# Side-chain swaps in a minibinder against a DUF3124 domain-containing protein

Target, a DUF3124 domain-containing protein from Bacteroidota: MKLTSLFLLAIPLFISCHSPKQGPSTDKLDTNGRVVDISKYDSLTYGSTYLPVYSEVYERTQNDSYALTSTVSIHNISSTDTCFIVKADYFTTAGKLVKRYLSKPIKVAPLETLEIIIAKNDNGGGSGGNFVFDWATTRRGFEPLFEALMISTTGQQGISFIVRGVKR

Starting minibinder, 68 residues: MYDLEIRIKFDKGKALEVLRKVLRIVKKSAKKWWANVDLEAGVLSMSVQFDKLSALLSAEKEIKKLFQ

Modelled complex:
């Protein structure tokens, strides 16, 4: 009998920060000390990114639905350049606006990560929710990385999803 | 305890279908399981633990039949 019907391609899983401090962002984007007037920059490269974010996954039976805690992360992947988040909007499966996370642009320092945690059982976007981010950079050739890690655990079982934003 | 590792590549848009089919089989007899879905790579990875070897072999056979 073969116990080895497996392929070797395992993608390393990242577990989020192991040392939560006071004030990880729960349903908020941390704007403290980050608000910036981007009109002061002579030239910026603009972009927009779509990120799926699921608050639940439905199985065939009602007993098998899984509510998800979602960590939405914004990574400035540049070692040297600041990037800016201009808009961070969350929509339902039906395309209705749930929440705007920013009223003003914010800066993200080189290699900095910002997070929004959407707890399970919050008024989430459903099984097809999403974020739309508008962003800007000081040069061409890079863009912020947007990811969602969505996890549900129950007893001796768990499901996780990882998804990356798609530039639009 | 008997461990089964599952790795299935799925076509675009088929993630939930594949996950549901495999979970239906695994949940019949598994004691522990974890499923990871990588939507970009199109890969379902599962680690599954059974109390009995016969349960593992039965689950493996059903999964192979489903995806062959």
């Amino acid at each position: 009998m073969k116990l080895t019907s497996l392929f070797l391609l395992a993608i390393p899983l990242f577990i989020s920060c192991h040392s939560p401090k006071q004030g990880p962002s729960t349903d908020k984007l941390d704007t403290n000390g980050r608000v910036v007037d981007i009109s002061k920059y002579d030239s910026l490269t603009y972009g927009s990114t779509y990120l799926p974010v699921y608050s639940e996954v439905y199985e065939r039976t009602q007993n098998d639905s899984y509510a998800l805690t979602s960590t939405v992360s914004i990574h400035n992947i540049s070692s040297t350049d600041t990037c800016f988040i201009v808009k961070a909007d969350y929509f339902t499966t039906a395309g209705k606006l749930v929440k705007r996370y920013l009223s003003k642009p914010i800066k993200v320092a080189p290699l900095e990560t910002l997070e929004i945690i959407i707890a399970k059982n919050d008024n989430g976007g459903g099984s097809g929710g999403n974020f739309v981010f508008d962003w800007a950079t000081t040069r061409r050739g890079f863009e912020p990385l947007f990811e969602a890690l969505m996890i549900s655990t129950t007893g001796q079982q768990g499901i996780s999803f990882i998804v990356r934003g798609v530039k639009r | 305890m008997y461990d089964l590792e599952i790795r299935i590549k799925f076509d675009k848009g088929k993630a939930l279908e594949v996950l549901r089919k495999v979970l239906r089989i695994v949940k019949k007899s598994a004691k522990k399981w974890w499923a990871n879905v990588d939507l970009e790579a199109g890969v379902l990875s599962m680690s599954v633990q059974f109390d009995k070897l016969s349960a593992l072999l039965s689950a493996e056979k059903e999964i192979k039949k489903l995806f062959q």

The site centers on the target strand from Gln157 to Arg164, which pairs with strand 2 of the binder through backbone hydrogen bonds from Trp33, Ala35 and Val37. Beside it, binder helix 1 lies over a largely hydrophobic patch of target Val57, Tyr66, Ile159 and Phe161, bordered by Glu59 and Arg60. The loop after binder strand 2 reaches target Tyr54, Val163 and Arg164.

Every structure and outcome here reflects a computed view of the interface, not a laboratory measurement. Each variant is built on and compared with the best design so far, called the working design.

## The paired strand and its surroundings

L19I+W34H comes out behind the starting design in the prediction. Binder Leu19, in helix 1, only grazes target Phe161, while Trp34, in strand 2, rests against target Thr153, Gln157 and Gly158. A smaller, more polar histidine may cover that stretch less well, but the variant cannot be placed reliably, and either swap could be responsible.

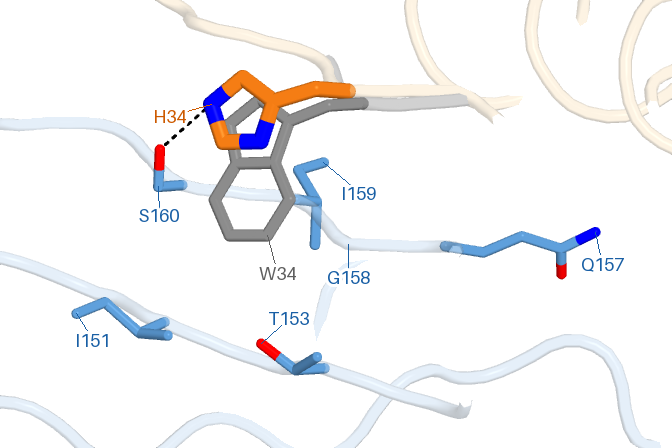
The W34H swap near target Thr153, Gln157 and Gly158, with the old side chain in gray, the new one in orange and target residues in blue. The close-ups each come from a single predicted structure, whose polar contacts are dashed; the discussion ignores those that don't recur across predictions.

With R24L+L39V+E60M, predicted affinity is about unchanged, so the starting design stays. In helix 1, Leu24 packs against target Arg60, removing a close pairing of positive charges. In the loop, Val39 keeps target Val163 and gains a backbone hydrogen bond to Ile162, but lacks leucine's contact with Tyr54. Met60, in helix 2, gives up a hydrogen bond to target Ser5, and the binder shifts, separating its Glu40 from target Arg164. Gains and losses may cancel.

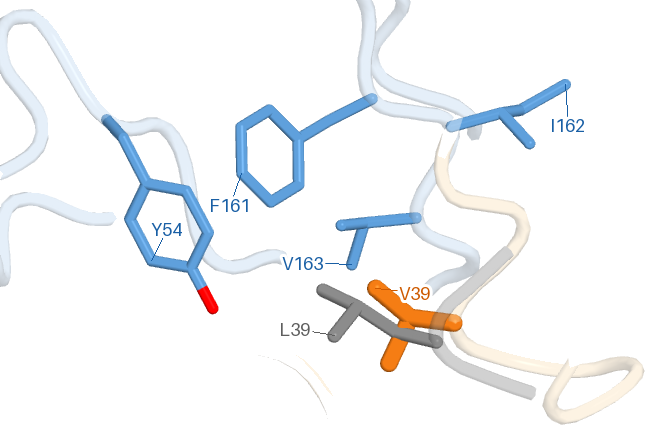
The L39V swap with target Tyr54, Phe161, Ile162 and Val163.

The calculation disfavors E60L+K64I. Both swaps replace charged side chains on helix 2 with hydrophobic ones. Leucine cannot reproduce the hydrogen bond from binder Glu60 to target Ser5, and binder Lys64 has no lasting partner to lose. The variant has no dependable modelled position, so the cause remains open.

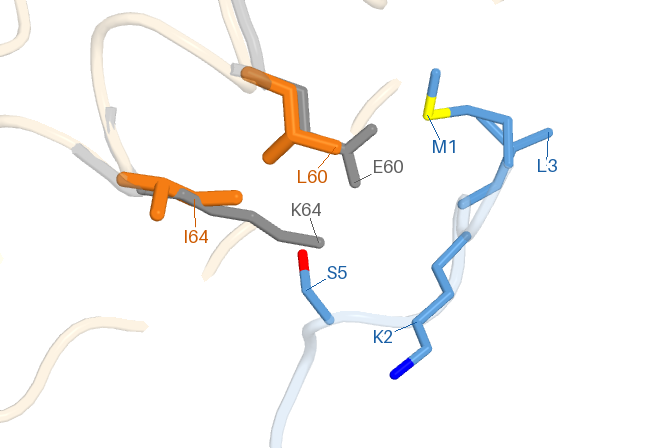
E60L+K64I laid onto the earlier design's pose, near target Met1, Lys2, Leu3 and Ser5.

Predicted affinity is lower for E5D+E60D. Each swap keeps the negative charge and shortens the side chain by a carbon. Binder Glu5, in strand 1, makes no persistent contact, while an aspartate at binder position 60 might fall short of target Ser5. This is conjecture, since the variant's placement is uncertain.

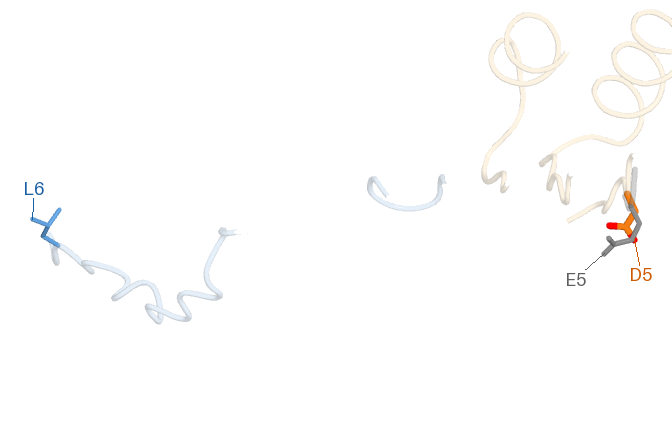
The E5D swap with target Leu6.

W34N+E40Q+L57F is predicted to bind much worse. It removes the broad ring lying on target Thr153, Gln157 and Gly158, and neutralizes the loop residue that forms a salt bridge with target Arg164. It also enlarges binder Leu57, a helix 2 residue with no stable target contact. The first two changes are plausible costs, although no trustworthy pose is available to show them.

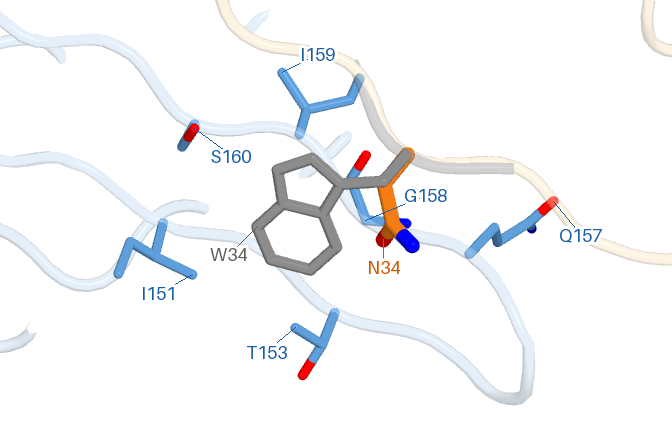
W34N laid onto the earlier design's pose, beside target Thr153, Gln157 and Gly158.

## The loops and the hydrophobic patch

K12R+E40D comes out far ahead in the prediction and becomes the working design. Binder loop position 12 has no steady partner as either lysine or arginine. At position 40, glutamate's salt bridge with target Arg164 gives way to aspartate packing against Val163 and Arg164 and hydrogen bonding to the Arg164 backbone, and the binder shifts. The shorter side chain may seat the loop closer to the end of the target strand. The contacts point to E40D, though neither swap is tested alone.

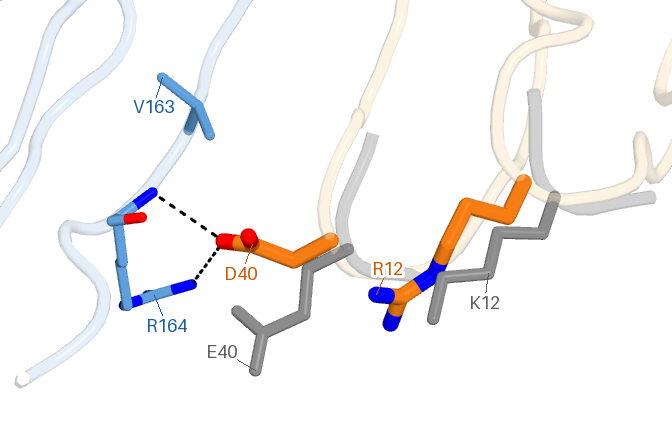
K12R+E40D, shown with target Val163 and Arg164.

L23I+K32I is level with the working design in the calculation and is not kept. In helix 1, Leu23 brushes target Glu59, Tyr66 and Ile159, whereas Ile23 sits more firmly on Ile159. In strand 2, Ile32 lies against target Gln156 as the lysine does, suggesting that this contact needs no charge. Binder Leu19 also gains target Ile159, and binder Lys31 a backbone hydrogen bond to target Gln157, with no net predicted benefit.

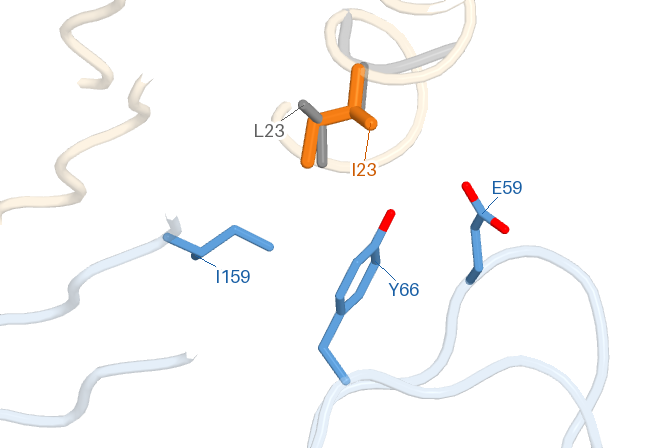
L23I with target Glu59, Tyr66 and Ile159, the old binder laid onto the new pose.

For L19Y+L23A+D38N, predicted affinity is much lower. In helix 1, Tyr19 presses on target Ile159 where leucine only skims it, and Ala23 loses touch with the target. Asn38, in strand 2, retains aspartate's contact with target Ile162. The binder moves so that its Ala35 and Val37 meet target Ile159 while its Trp33 leaves it, and the salt bridge from binder Lys27 to target Glu59 breaks. Redistributing bulk along the helix may spoil its fit over the patch.

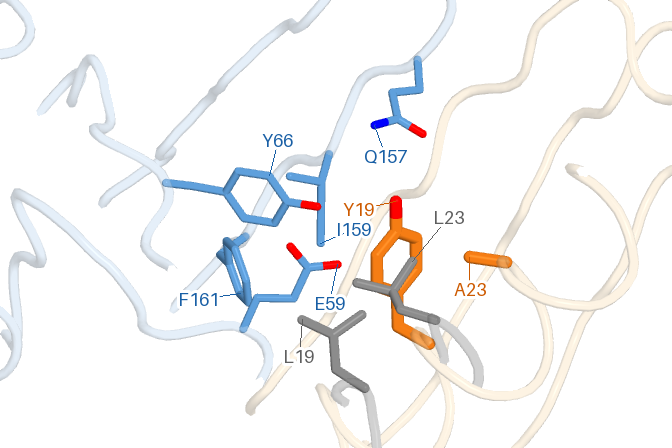
L19Y+L23A with target Glu59, Tyr66, Ile159 and Phe161.

W34S+D40I is strongly disfavored by the calculation. Binder Trp34 covers target Gly158 and Ser160 in the working design, but serine scarcely reaches Gly158. Ile40 packs against target Ile162, Val163 and Arg164, yet lacks aspartate's hydrogen bond to the Arg164 backbone. In the altered pose, binder Leu39 also loses target Phe161. Reduced cover on the strand and the missing polar anchor could both contribute.

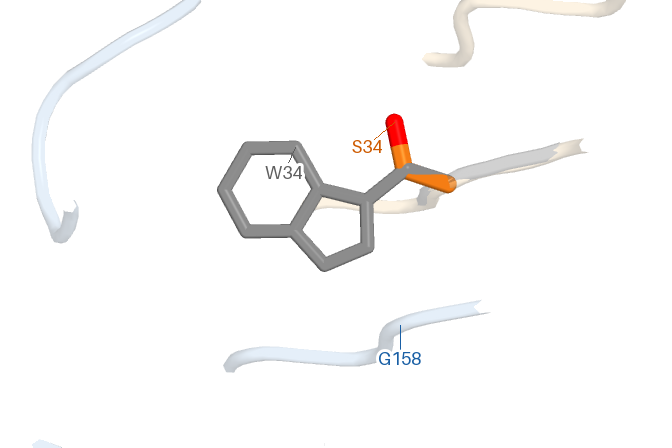
W34S beside target Gly158, the old binder laid onto the new pose.

## The face of helix 1

L16M+R20Q+L23I is predicted to bind better, and all three helix 1 swaps are carried forward. Met16 keeps leucine's contacts with target Val57 and Phe161 and extends to Tyr54 and Ser127, as suits a longer, flexible hydrophobic side chain. Gln20 preserves arginine's hydrogen bond to the backbone of target Tyr58, while leaning on Tyr58 instead of Glu59. Ile23 turns glancing contacts into packing against target Tyr66 and Ile159, and as the pose adjusts, binder Leu19 meets target Val57. Because L23I also occurs in the neutral L23I+K32I variant, the gain probably depends on position 16 or 20, or on the combination.

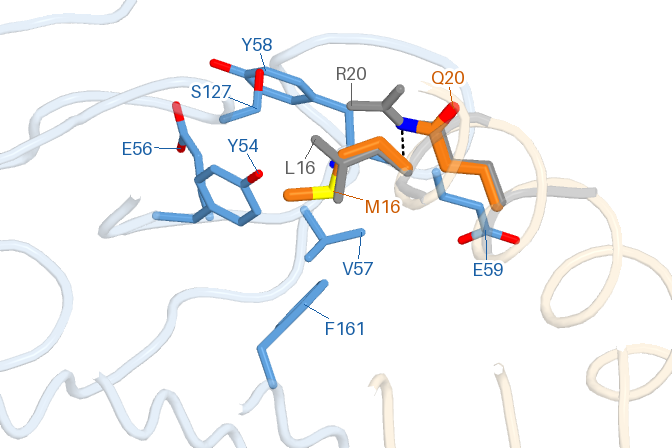
L16M+R20Q with target Tyr54, Val57, Tyr58, Ser127 and Phe161, the old binder laid onto the new pose.

## The sheet opposite target Ser160 to Arg164

I8V+N36Y falls behind the new working design in the prediction. Binder position 8, in strand 1, has no regular target contact before or after. In strand 2, Asn36 hydrogen bonds to target Ser160, whereas Tyr36 lies against Ile162 in a shifted pose. A small polar side chain may suit the serine better, although trimming Ile8 could also affect the binder's own packing.

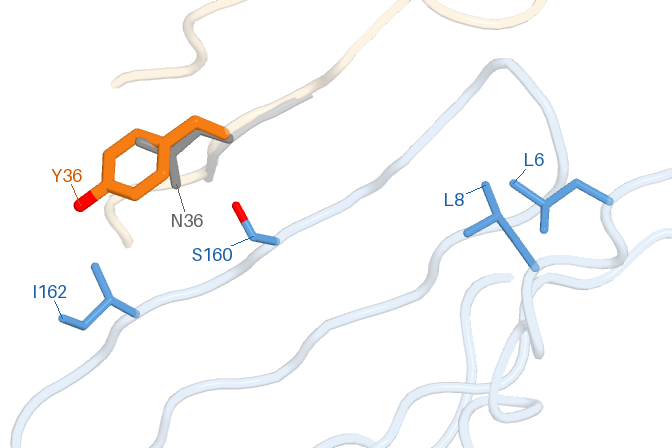
The N36Y swap with target Leu6, Leu8, Ser160 and Ile162.

E5P+D38E has much lower predicted affinity. The longer Glu38 exchanges aspartate's packing against target Ile162 for a salt bridge with Arg164. The binder moves and gains contacts through Lys27 and Lys31, but its Asp40 leaves target Val163, Met16 leaves target Ser127, and Trp33 loses a hydrogen bond to target Gln157. Pro5, like the glutamate it replaces, has no lasting target partner, but proline lacks a backbone amide hydrogen and may distort strand 1. Either swap could account for the drop.

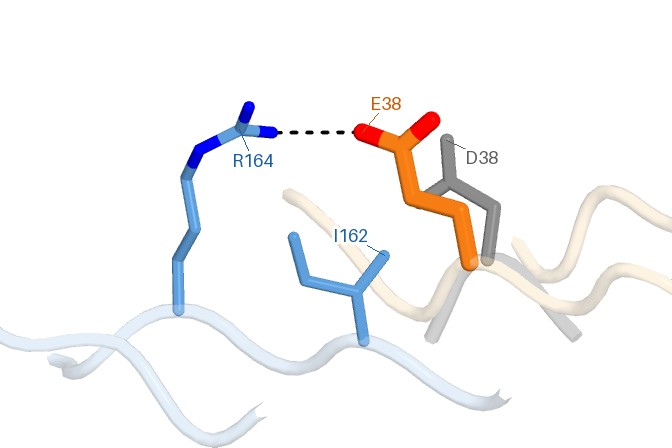
The D38E swap with target Ile162 and Arg164.

The prediction puts F10V+D38E+S47N far behind. Binder Glu38 again trades target Ile162 for a salt bridge with Arg164, and the pose again moves. Binder Met16 loses target Ser127, and Lys27 switches its salt bridge from target Glu59 to Asp64. Binder positions 10 and 47, in strands 1 and 3, have no steady target contacts, though shrinking Phe10 might loosen the fold. The recurrence casts suspicion on D38E without isolating it, and shows that a new salt bridge need not improve a design.

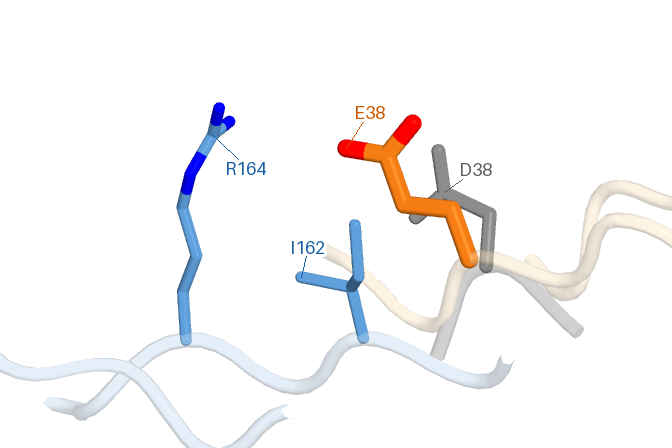
Target Ile162 and Arg164 alongside the binder's D38E swap.

## Strand 2 opposite target Gln157 and Gly158

W34F+L39A leaves predicted affinity about the same and is not adopted. Phe34 lies on target Gln157 and Gly158, where tryptophan now contacts Gly158, so a smaller aromatic ring appears adequate. In the loop, Ala39 keeps the backbone hydrogen bond to target Ile162 and the contact with Val163, but loses Tyr54 and Phe161. As the binder resettles, its Met16, Ile23 and Trp33 shed contacts, while Ala15 meets target Phe161 and Lys27 pairs with target Asp64, perhaps in compensation.

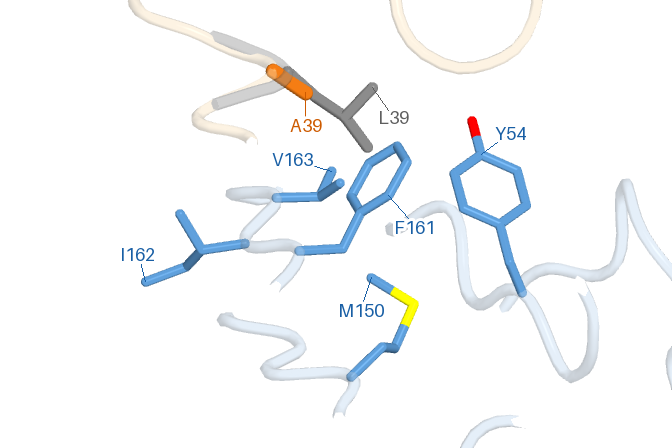
The L39A swap with target Tyr54, Phe161, Ile162 and Val163.

E5P+W34F is predicted to bind far worse. The pose shifts, but binder Phe34 again covers target Gln157 and Gly158 and position 5 still has no stable partner, so the contacts do not explain the loss. Phenylalanine is tolerated in the preceding variant, and both variants with Pro5 fare very poorly. Disruption of strand 1 by proline is therefore the likelier cause.

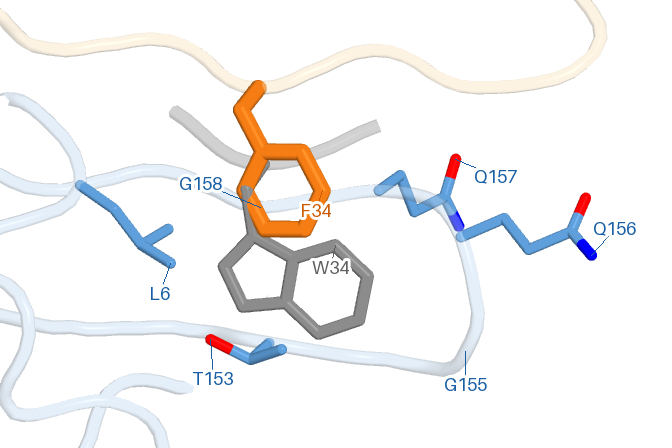
The W34F swap with target Thr153, Gln156, Gln157 and Gly158.

The calculation shows no clear preference for K21E+W34F+S47N, and the working design stands. Binder Phe34 repeats its packing against target Gln157 and Gly158, while Ile23 slips off target Ile159. Binder positions 21, in helix 1, and 47, in strand 3, have no consistent target contact before or after. The tolerance of Asn47 here suggests that F10V or D38E matters more in the earlier variant containing it.

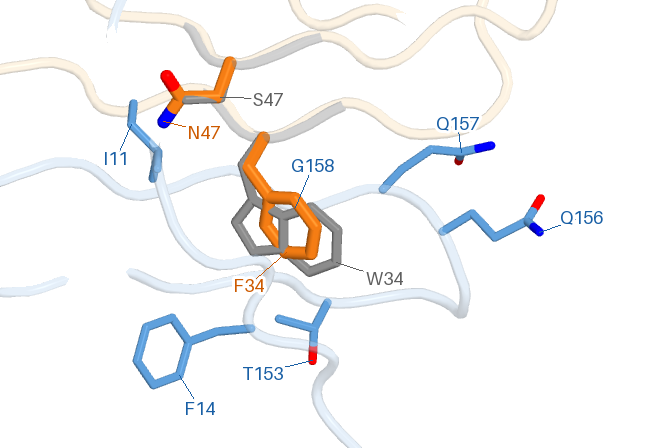
W34F+S47N with target Ile11, Phe14, Gln157 and Gly158, the old binder laid onto the new pose.

W34F+A59S+K65E comes out far behind in the prediction. Binder Phe34 spans target Gln156 to Gly158, and neither helix 2 position, 59 or 65, holds a target contact before or after. Elsewhere, binder Met16 loses target Tyr54 and Ser127, and Leu19 loses target Val57. Since Phe34 is compatible with unchanged outcomes, the helix 2 swaps may act indirectly by altering how helix 1 sits.

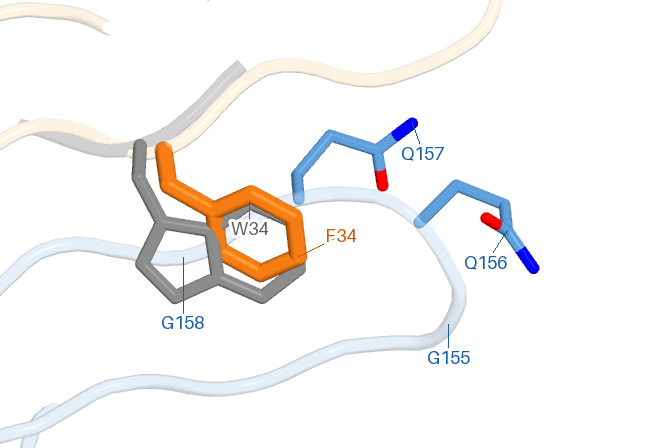
The W34F swap with target Gly155, Gln156, Gln157 and Gly158.

## The whole interface

The best design overall carries K12R+L16M+R20Q+L23I+E40D. Its predicted affinity is far higher than that of the starting design, and its interface is modelled with confidence.

Final sequence: MYDLEIRIKFDRGKAMEVLQKVIRIVKKSAKKWWANVDLDAGVLSMSVQFDKLSALLSAEKEIKKLFQ

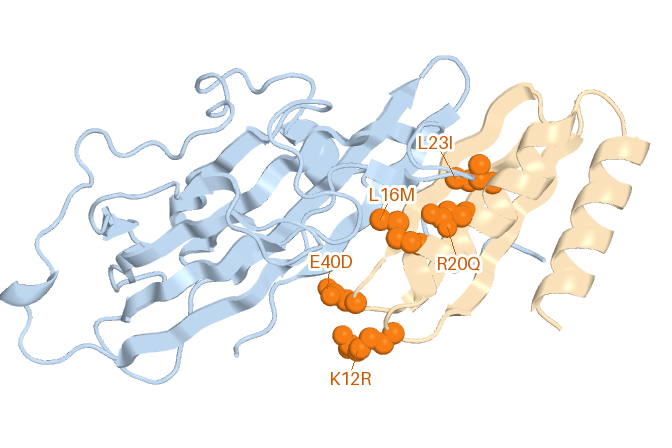
The whole final complex, with the target in pale blue, the binder in pale orange and side chains that differ from the start as orange spheres.

The predictions favor a binder whose backbone, at positions 33, 35, 37 and 39, pairs with target Gln156 to Ile162. Along that strand, they favor an aromatic ring at binder position 34 over target Gly158, and short polar side chains at 36 and 38, facing target Ser160 and Ile162. Aspartate is the preferred residue among those tried at binder position 40, where it finally forms both a backbone hydrogen bond and a salt bridge with target Arg164. Binder position 39 appears to tolerate smaller hydrophobic residues. Binder Trp33, never swapped, packs against target Tyr66, Gln157 and Ile159.

On binder helix 1, the favored arrangement is Met16, Leu19 and Ile23 over the hydrophobic patch, a hydrogen bond donor at 20 for the target Tyr58 backbone, and Lys27, also never swapped, opposite target Glu59.

Because the swaps come in groups, the cautions are inferences. The predictions argue against small polar residues at binder position 34, tyrosine at 36, glutamate at 38, uncharged residues at 40, and a bulky 19 combined with a small 23. They also disfavor proline in strand 1, and suggest care with helix 2, even at positions that make no target contact.